Tuning a nanobody interface against a bacterial S4 domain protein

How do you bind a patch where exposed hydrophobic side chains sit among backbone groups that need hydrogen bonds, with charges of both signs close by? That was the problem posed by this site on a bacterial RNA-binding S4 domain-containing protein.

Target sequence: MPTPGRAITLNSPTISLAQALKKAGIATTGGQGKHMVREGLIEVNGAVVILPGATLSPGDRFGPKGEEPWVVQA

Starting nanobody (VHH): EVQLVESGGGLVQPGRSLTLSCAASGSTFGIYEMGWYRQAPGKQRELVAAIVDEETYYADSVKGRFTISRDNAKNSIYLQMNSLRPEDTALYYCARIRFGSSILVYWGQGTQVTVSS

This is the structural model for those sequences.
């Protein structure tokens, strides 16, 4: 279970991983988000994803390795 | 459903080489990422190497020694491990991430690599 406040809410059906990191406040820019992903710092659904353009949908869980994940909400 | 079968593990002396294989069953249309993870006793699982399209990732501890590759005809990935060290001893897992309407992660059962002098 994510903690309260660890969620992002979408206005669209999906969001890219890099933009999700920005929307969650984990990254300050899209470029920083891409860098974090390429460096293997980010998990999605329990596995490290190195593709910054990976598309997330409601229900997906993402965030820095070793931390409580954020949940994507519609 | 995707199933992943690892092979190639074993007991080797330091400085030697091994090649791990991971065969995936089923169709692999679309974009997916595959990778090798390892977990030593008492340690956290770590990503060792990953490949998606033309992009690769290597953990700092294995750069220059390990190479991930893909053979689309055999629906397989490989990990060439050179200059093996005792600290490479671990259970090595193959994983596959399917990108699409949802992100699905599939794990293999693992193959043991033991590097011992």

Nothing was measured in a lab: all structures were predicted, and each effect was judged by a computed score. Numbering runs sequentially along each chain and follows no antibody scheme. Residues belong to the nanobody unless marked as the target's.

In the starting model, all three CDRs and several framework residues gathered around the target's stretch from V44 to L51. Each step applied script-chosen replacements to the reference, meaning the best design up to that point.

Step 1. E55F and I103V changed a CDR2 glutamate that formed a salt bridge with target R38 and a CDR3 isoleucine that touched target V44 and N45. The modelled interface improved, and this became the reference. F55 lay against target R38 and L51, while V103 kept the old contacts and added packing and a backbone hydrogen bond with target D60. An aromatic ring can cover both arginine and leucine, which may have helped, but neither replacement was tested alone.

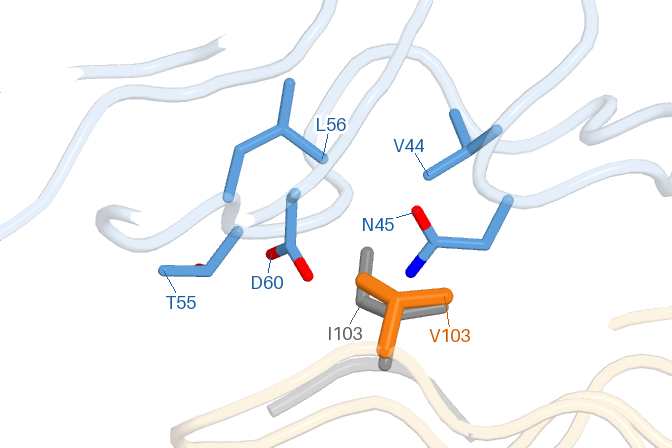
I103V beside target V44, N45 and D60, with the old side chain gray, the new one orange and target residues blue. In every panel, a dashed line is a polar contact in that particular model; the discussion ignores those that don't recur across predictions.

Step 2. E33K was paired with V52I. In CDR1, E33 had rested on target V49 and I50 and hydrogen-bonded to the latter's backbone; in CDR2, V52 had touched target I50 and L51. The variant scored far below the reference and could not be placed reliably. Charge reversal or crowding could have been responsible.

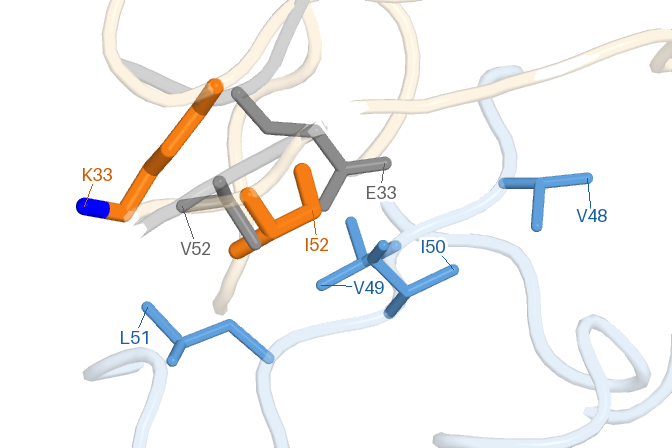
E33K and V52I overlaid on the earlier pose, near target V49, I50 and L51.

Step 3. E33V and V103R altered the partner of target I50's backbone and the valine against target V44 and D60. Binding was predicted to be much weaker, and no dependable arrangement emerged. Valine's side chain cannot hydrogen-bond, and arginine may have been too long for position 103.

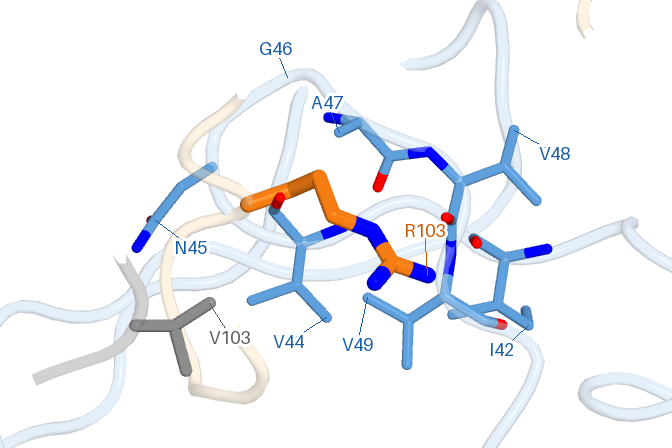
V103R overlaid on the earlier pose, near target I42, V44 and N45.

Step 4. Y57F removed the hydroxyl from a CDR2 ring lying on target E39, G40 and I50, while S102G removed a CDR3 side chain that grazed target D60. The pair came out far behind in the prediction. With the binding geometry uncertain, lost polarity and a floppier loop are only possible explanations.

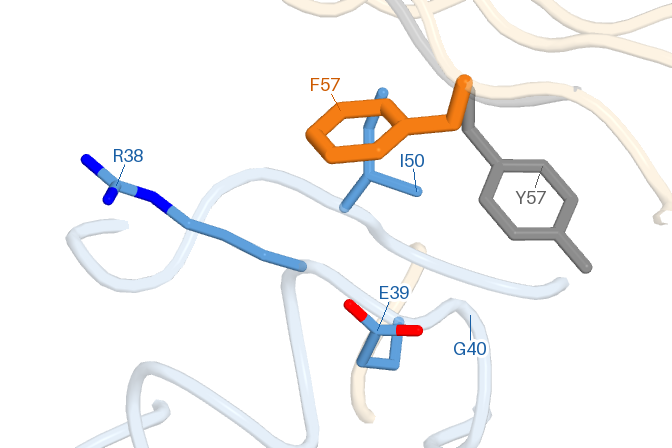
Y57F overlaid on the earlier pose, near target E39, G40 and I50.

Step 5. V103N and V105Y replaced CDR3 valines, the first against target V44 and D60, the second against target N45 and A47. The modelled interface deteriorated sharply. N103 bonded to the backbone of target T55, Y105 retained only target N45, and I97 lost target A47 and V49. The new hydrogen bond apparently did not repay the lost packing.

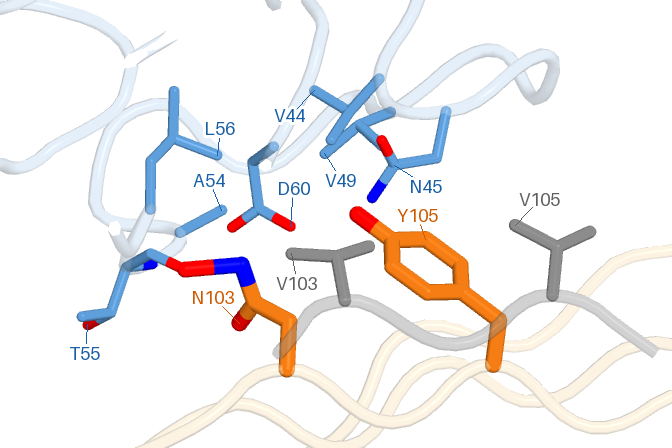
V103N and V105Y with target V44, N45, T55 and D60.

Step 6. E33R and Y57L changed two neighbours of target I50, which also touched target V49 and E39, respectively. The result was inferior by the score. R33 found no stable partner, L57 only brushed target V48 and I50, and A50, V52 and I97 each lost packing. Contacts gained by Y37, S102 and W107 seemingly could not offset a looser hold on the hydrophobic centre.

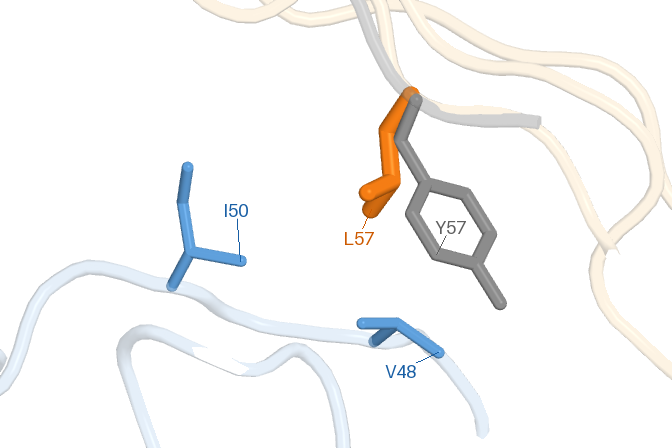
Y57L near target V48 and I50, with the old binder overlaid on the new pose.

Step 7. E33I and A50M replaced two residues that both touched target I50, the glutamate also bonding to its backbone. This design scored well below the reference and gave no trustworthy pose. Losing the polar contact or overfilling the space at CDR2 position 50 might explain it.

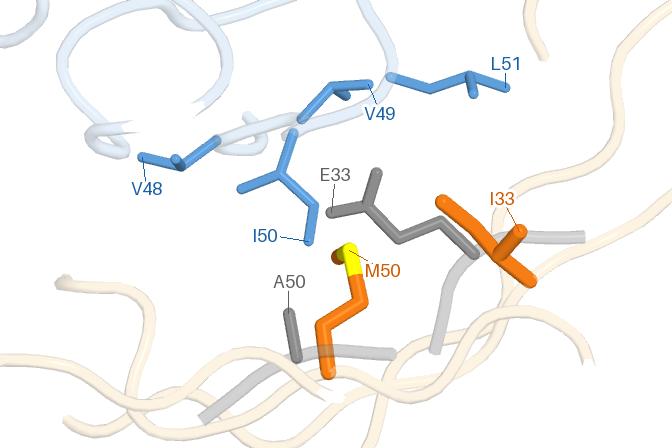
E33I and A50M with target V48, V49, I50 and L51.

Step 8. E33L changed the glutamate on target V49 and I50, and F55T the ring on target R38 and L51. The variant was predicted to bind far more weakly. L33 touched target I50 without a hydrogen bond, and T55 had no lasting contact. Although S102 gained a bond to target D60, A50, V52 and Y57 each lost packing, suggesting that CDR2 had loosened.

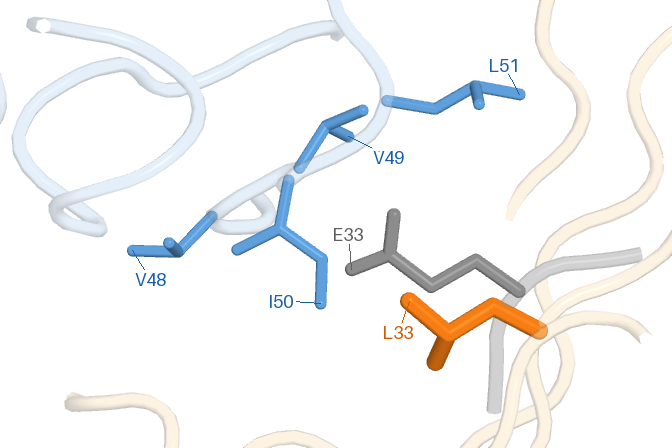
E33L with target V48, V49, I50 and L51.

Step 9. F99M and G100T altered CDR3, where F99 covered target V49, L51 and A54 and G100 skimmed target T55 and S57. The design was markedly inferior by the score, and its placement was unresolved. Methionine may have been a poor substitute for a flat ring, or the loop may have needed glycine's flexibility.

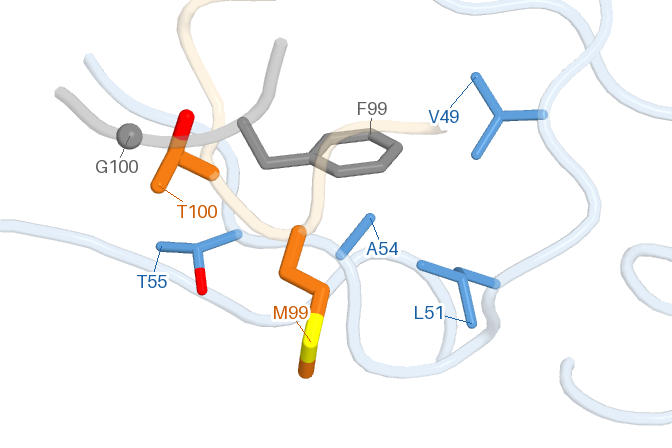
F99M and G100T with target V49, L51, A54 and T55.

Step 10. I97L reshaped a CDR3 side chain resting on target A47 and V49, and G100P replaced the glycine near target T55 and S57. The prediction put this pair far behind, without a reliable complex. Proline's restricted backbone is a plausible cause, though leucine's different branching cannot be excluded.

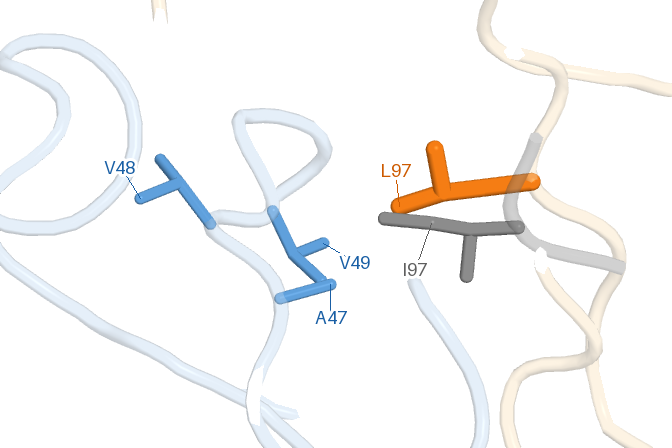
I97L with target A47, V48 and V49.

Step 11. T56W enlarged a CDR2 residue that hardly reached target I50, while V103N replaced the valine on target V44 and D60. The modelled interface deteriorated greatly. W56 remained peripheral; N103 bonded to target T55 and D60 but left target V44 and N45, and V105 also lost target N45. As in step 5, polar contacts seemed a poor exchange for valine's fit.

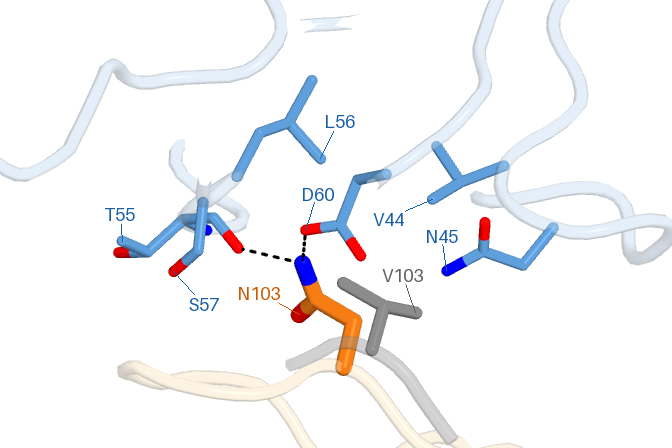
V103N with target V44, N45, T55 and D60.

Step 12. E33Q and Y57K changed the glutamate bonded to target I50's backbone and the tyrosine on target E39, G40 and I50. The variant was predicted to bind more tightly and became the reference. Q33 bonded to the backbones of target V48 and I50, while K57 formed a salt bridge with target E39 and still touched target I50. Y37 and S102 gained contacts, while A50, I97 and V103 lost some. Glutamine's amide both donates and accepts hydrogen bonds, and lysine complements an acid, so either or both could have helped.

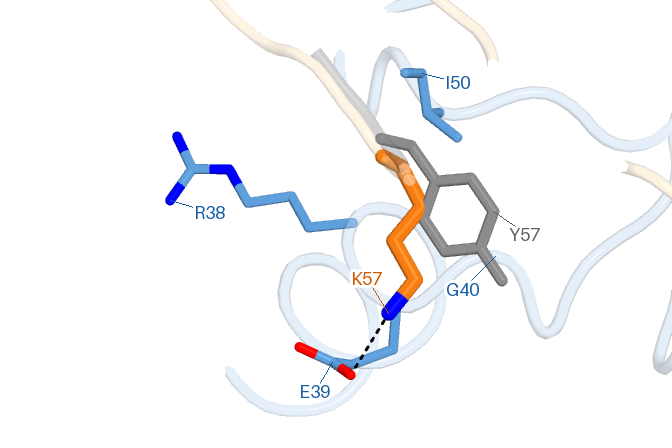
Y57K with target R38, E39, G40 and I50.

Step 13. Q33F and I97N replaced the amide bonded to target V48 and I50 and the isoleucine on target V49. The design scored far below the new reference, with no credible pose. A ring facing backbone groups and an amide facing a hydrophobic side chain were both plausible mismatches.

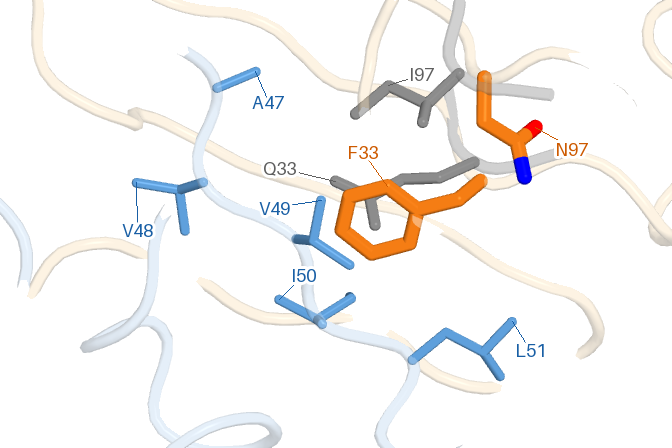
Q33F and I97N overlaid on the earlier pose, near target V48, V49 and I50.

Step 14. F55W and F99P changed two rings, one now on target R38 and I50, the other on target V49, L51 and A54. Predicted binding weakened greatly. W55 kept only target I50, and P99 only target L51. The reduced coverage probably outweighed new packing of Q33 and A50 against target I50.

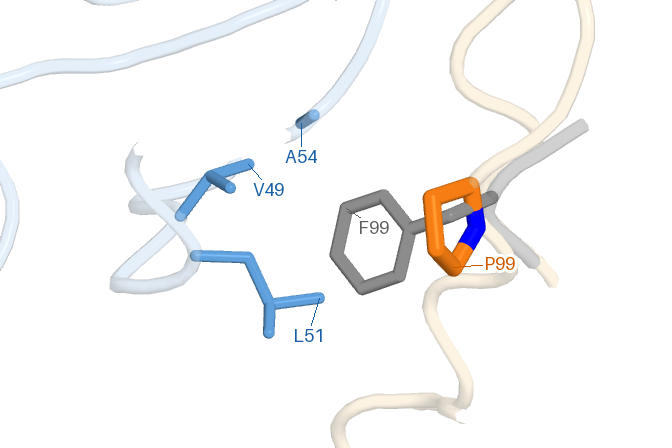
F99P with target V49, L51 and A54.

Step 15. K57Y and V103I restored starting residues in place of the lysine paired with target E39 and the valine on target V44. The variant came out behind in the prediction. Y57 touched target E39, G40 and I50 without a salt bridge, I103 kept valine's contacts, and Y37, S102 and W107 each lost an interaction. The missing charge pair may have mattered, as may isoleucine's extra bulk.

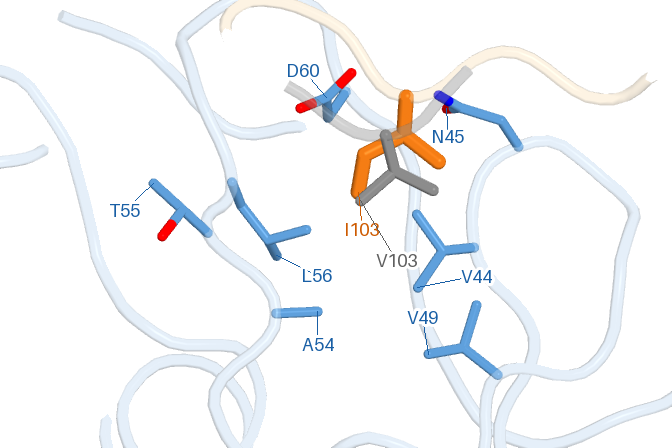
V103I with target V44, N45 and D60.

Step 16. T28S changed a CDR1 residue with no consistent target contact, and I97V shortened the side chain on target V49. The design scored about level with the reference, which was retained. S28 remained unengaged and V97 only grazed target A47 and V49, suggesting that close packing there was not essential.

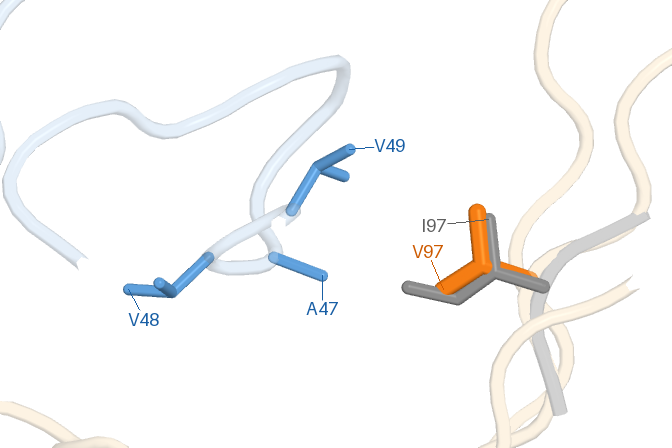
I97V with target A47, V48 and V49.

The best design was that of step 12, carrying E33Q, E55F, Y57K and I103V. It scored far above the start, and its interface was predicted with confidence.

Final sequence: EVQLVESGGGLVQPGRSLTLSCAASGSTFGIYQMGWYRQAPGKQRELVAAIVDEFTKYADSVKGRFTISRDNAKNSIYLQMNSLRPEDTALYYCARIRFGSSVLVYWGQGTQVTVSS

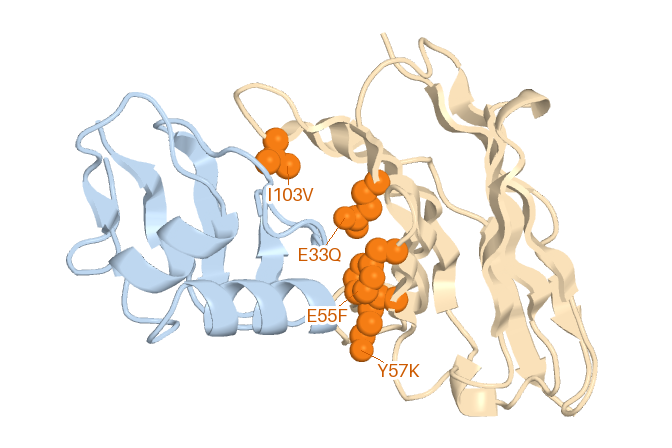
The final complex, with the target pale blue, the binder pale orange and side chains that differ from the start as orange spheres.

Because replacements always came in pairs, preferences at single positions are inferences. At the centre, the predictions favor glutamine at 33 to hydrogen-bond with the backbone of target V48 and I50, with Y37, L47, V52 and F99 covering the surrounding hydrophobic surface. Toward the target's helix, they favor phenylalanine at 55 against target R38 and lysine at 57 opposite target E39. Along CDR3, they favor valines at 103 and 105 against target V44 and A47, with the loop's backbone bonding to target N45 and S57. Position 97 appears to accept isoleucine or valine.

The predictions argue against hydrophobic or positively charged residues at 33, asparagine or arginine at 103, and replacing F99 or G100, including with proline. Overall, they favor a binder that satisfies the target's exposed backbone while preserving the hydrophobic packing beside it.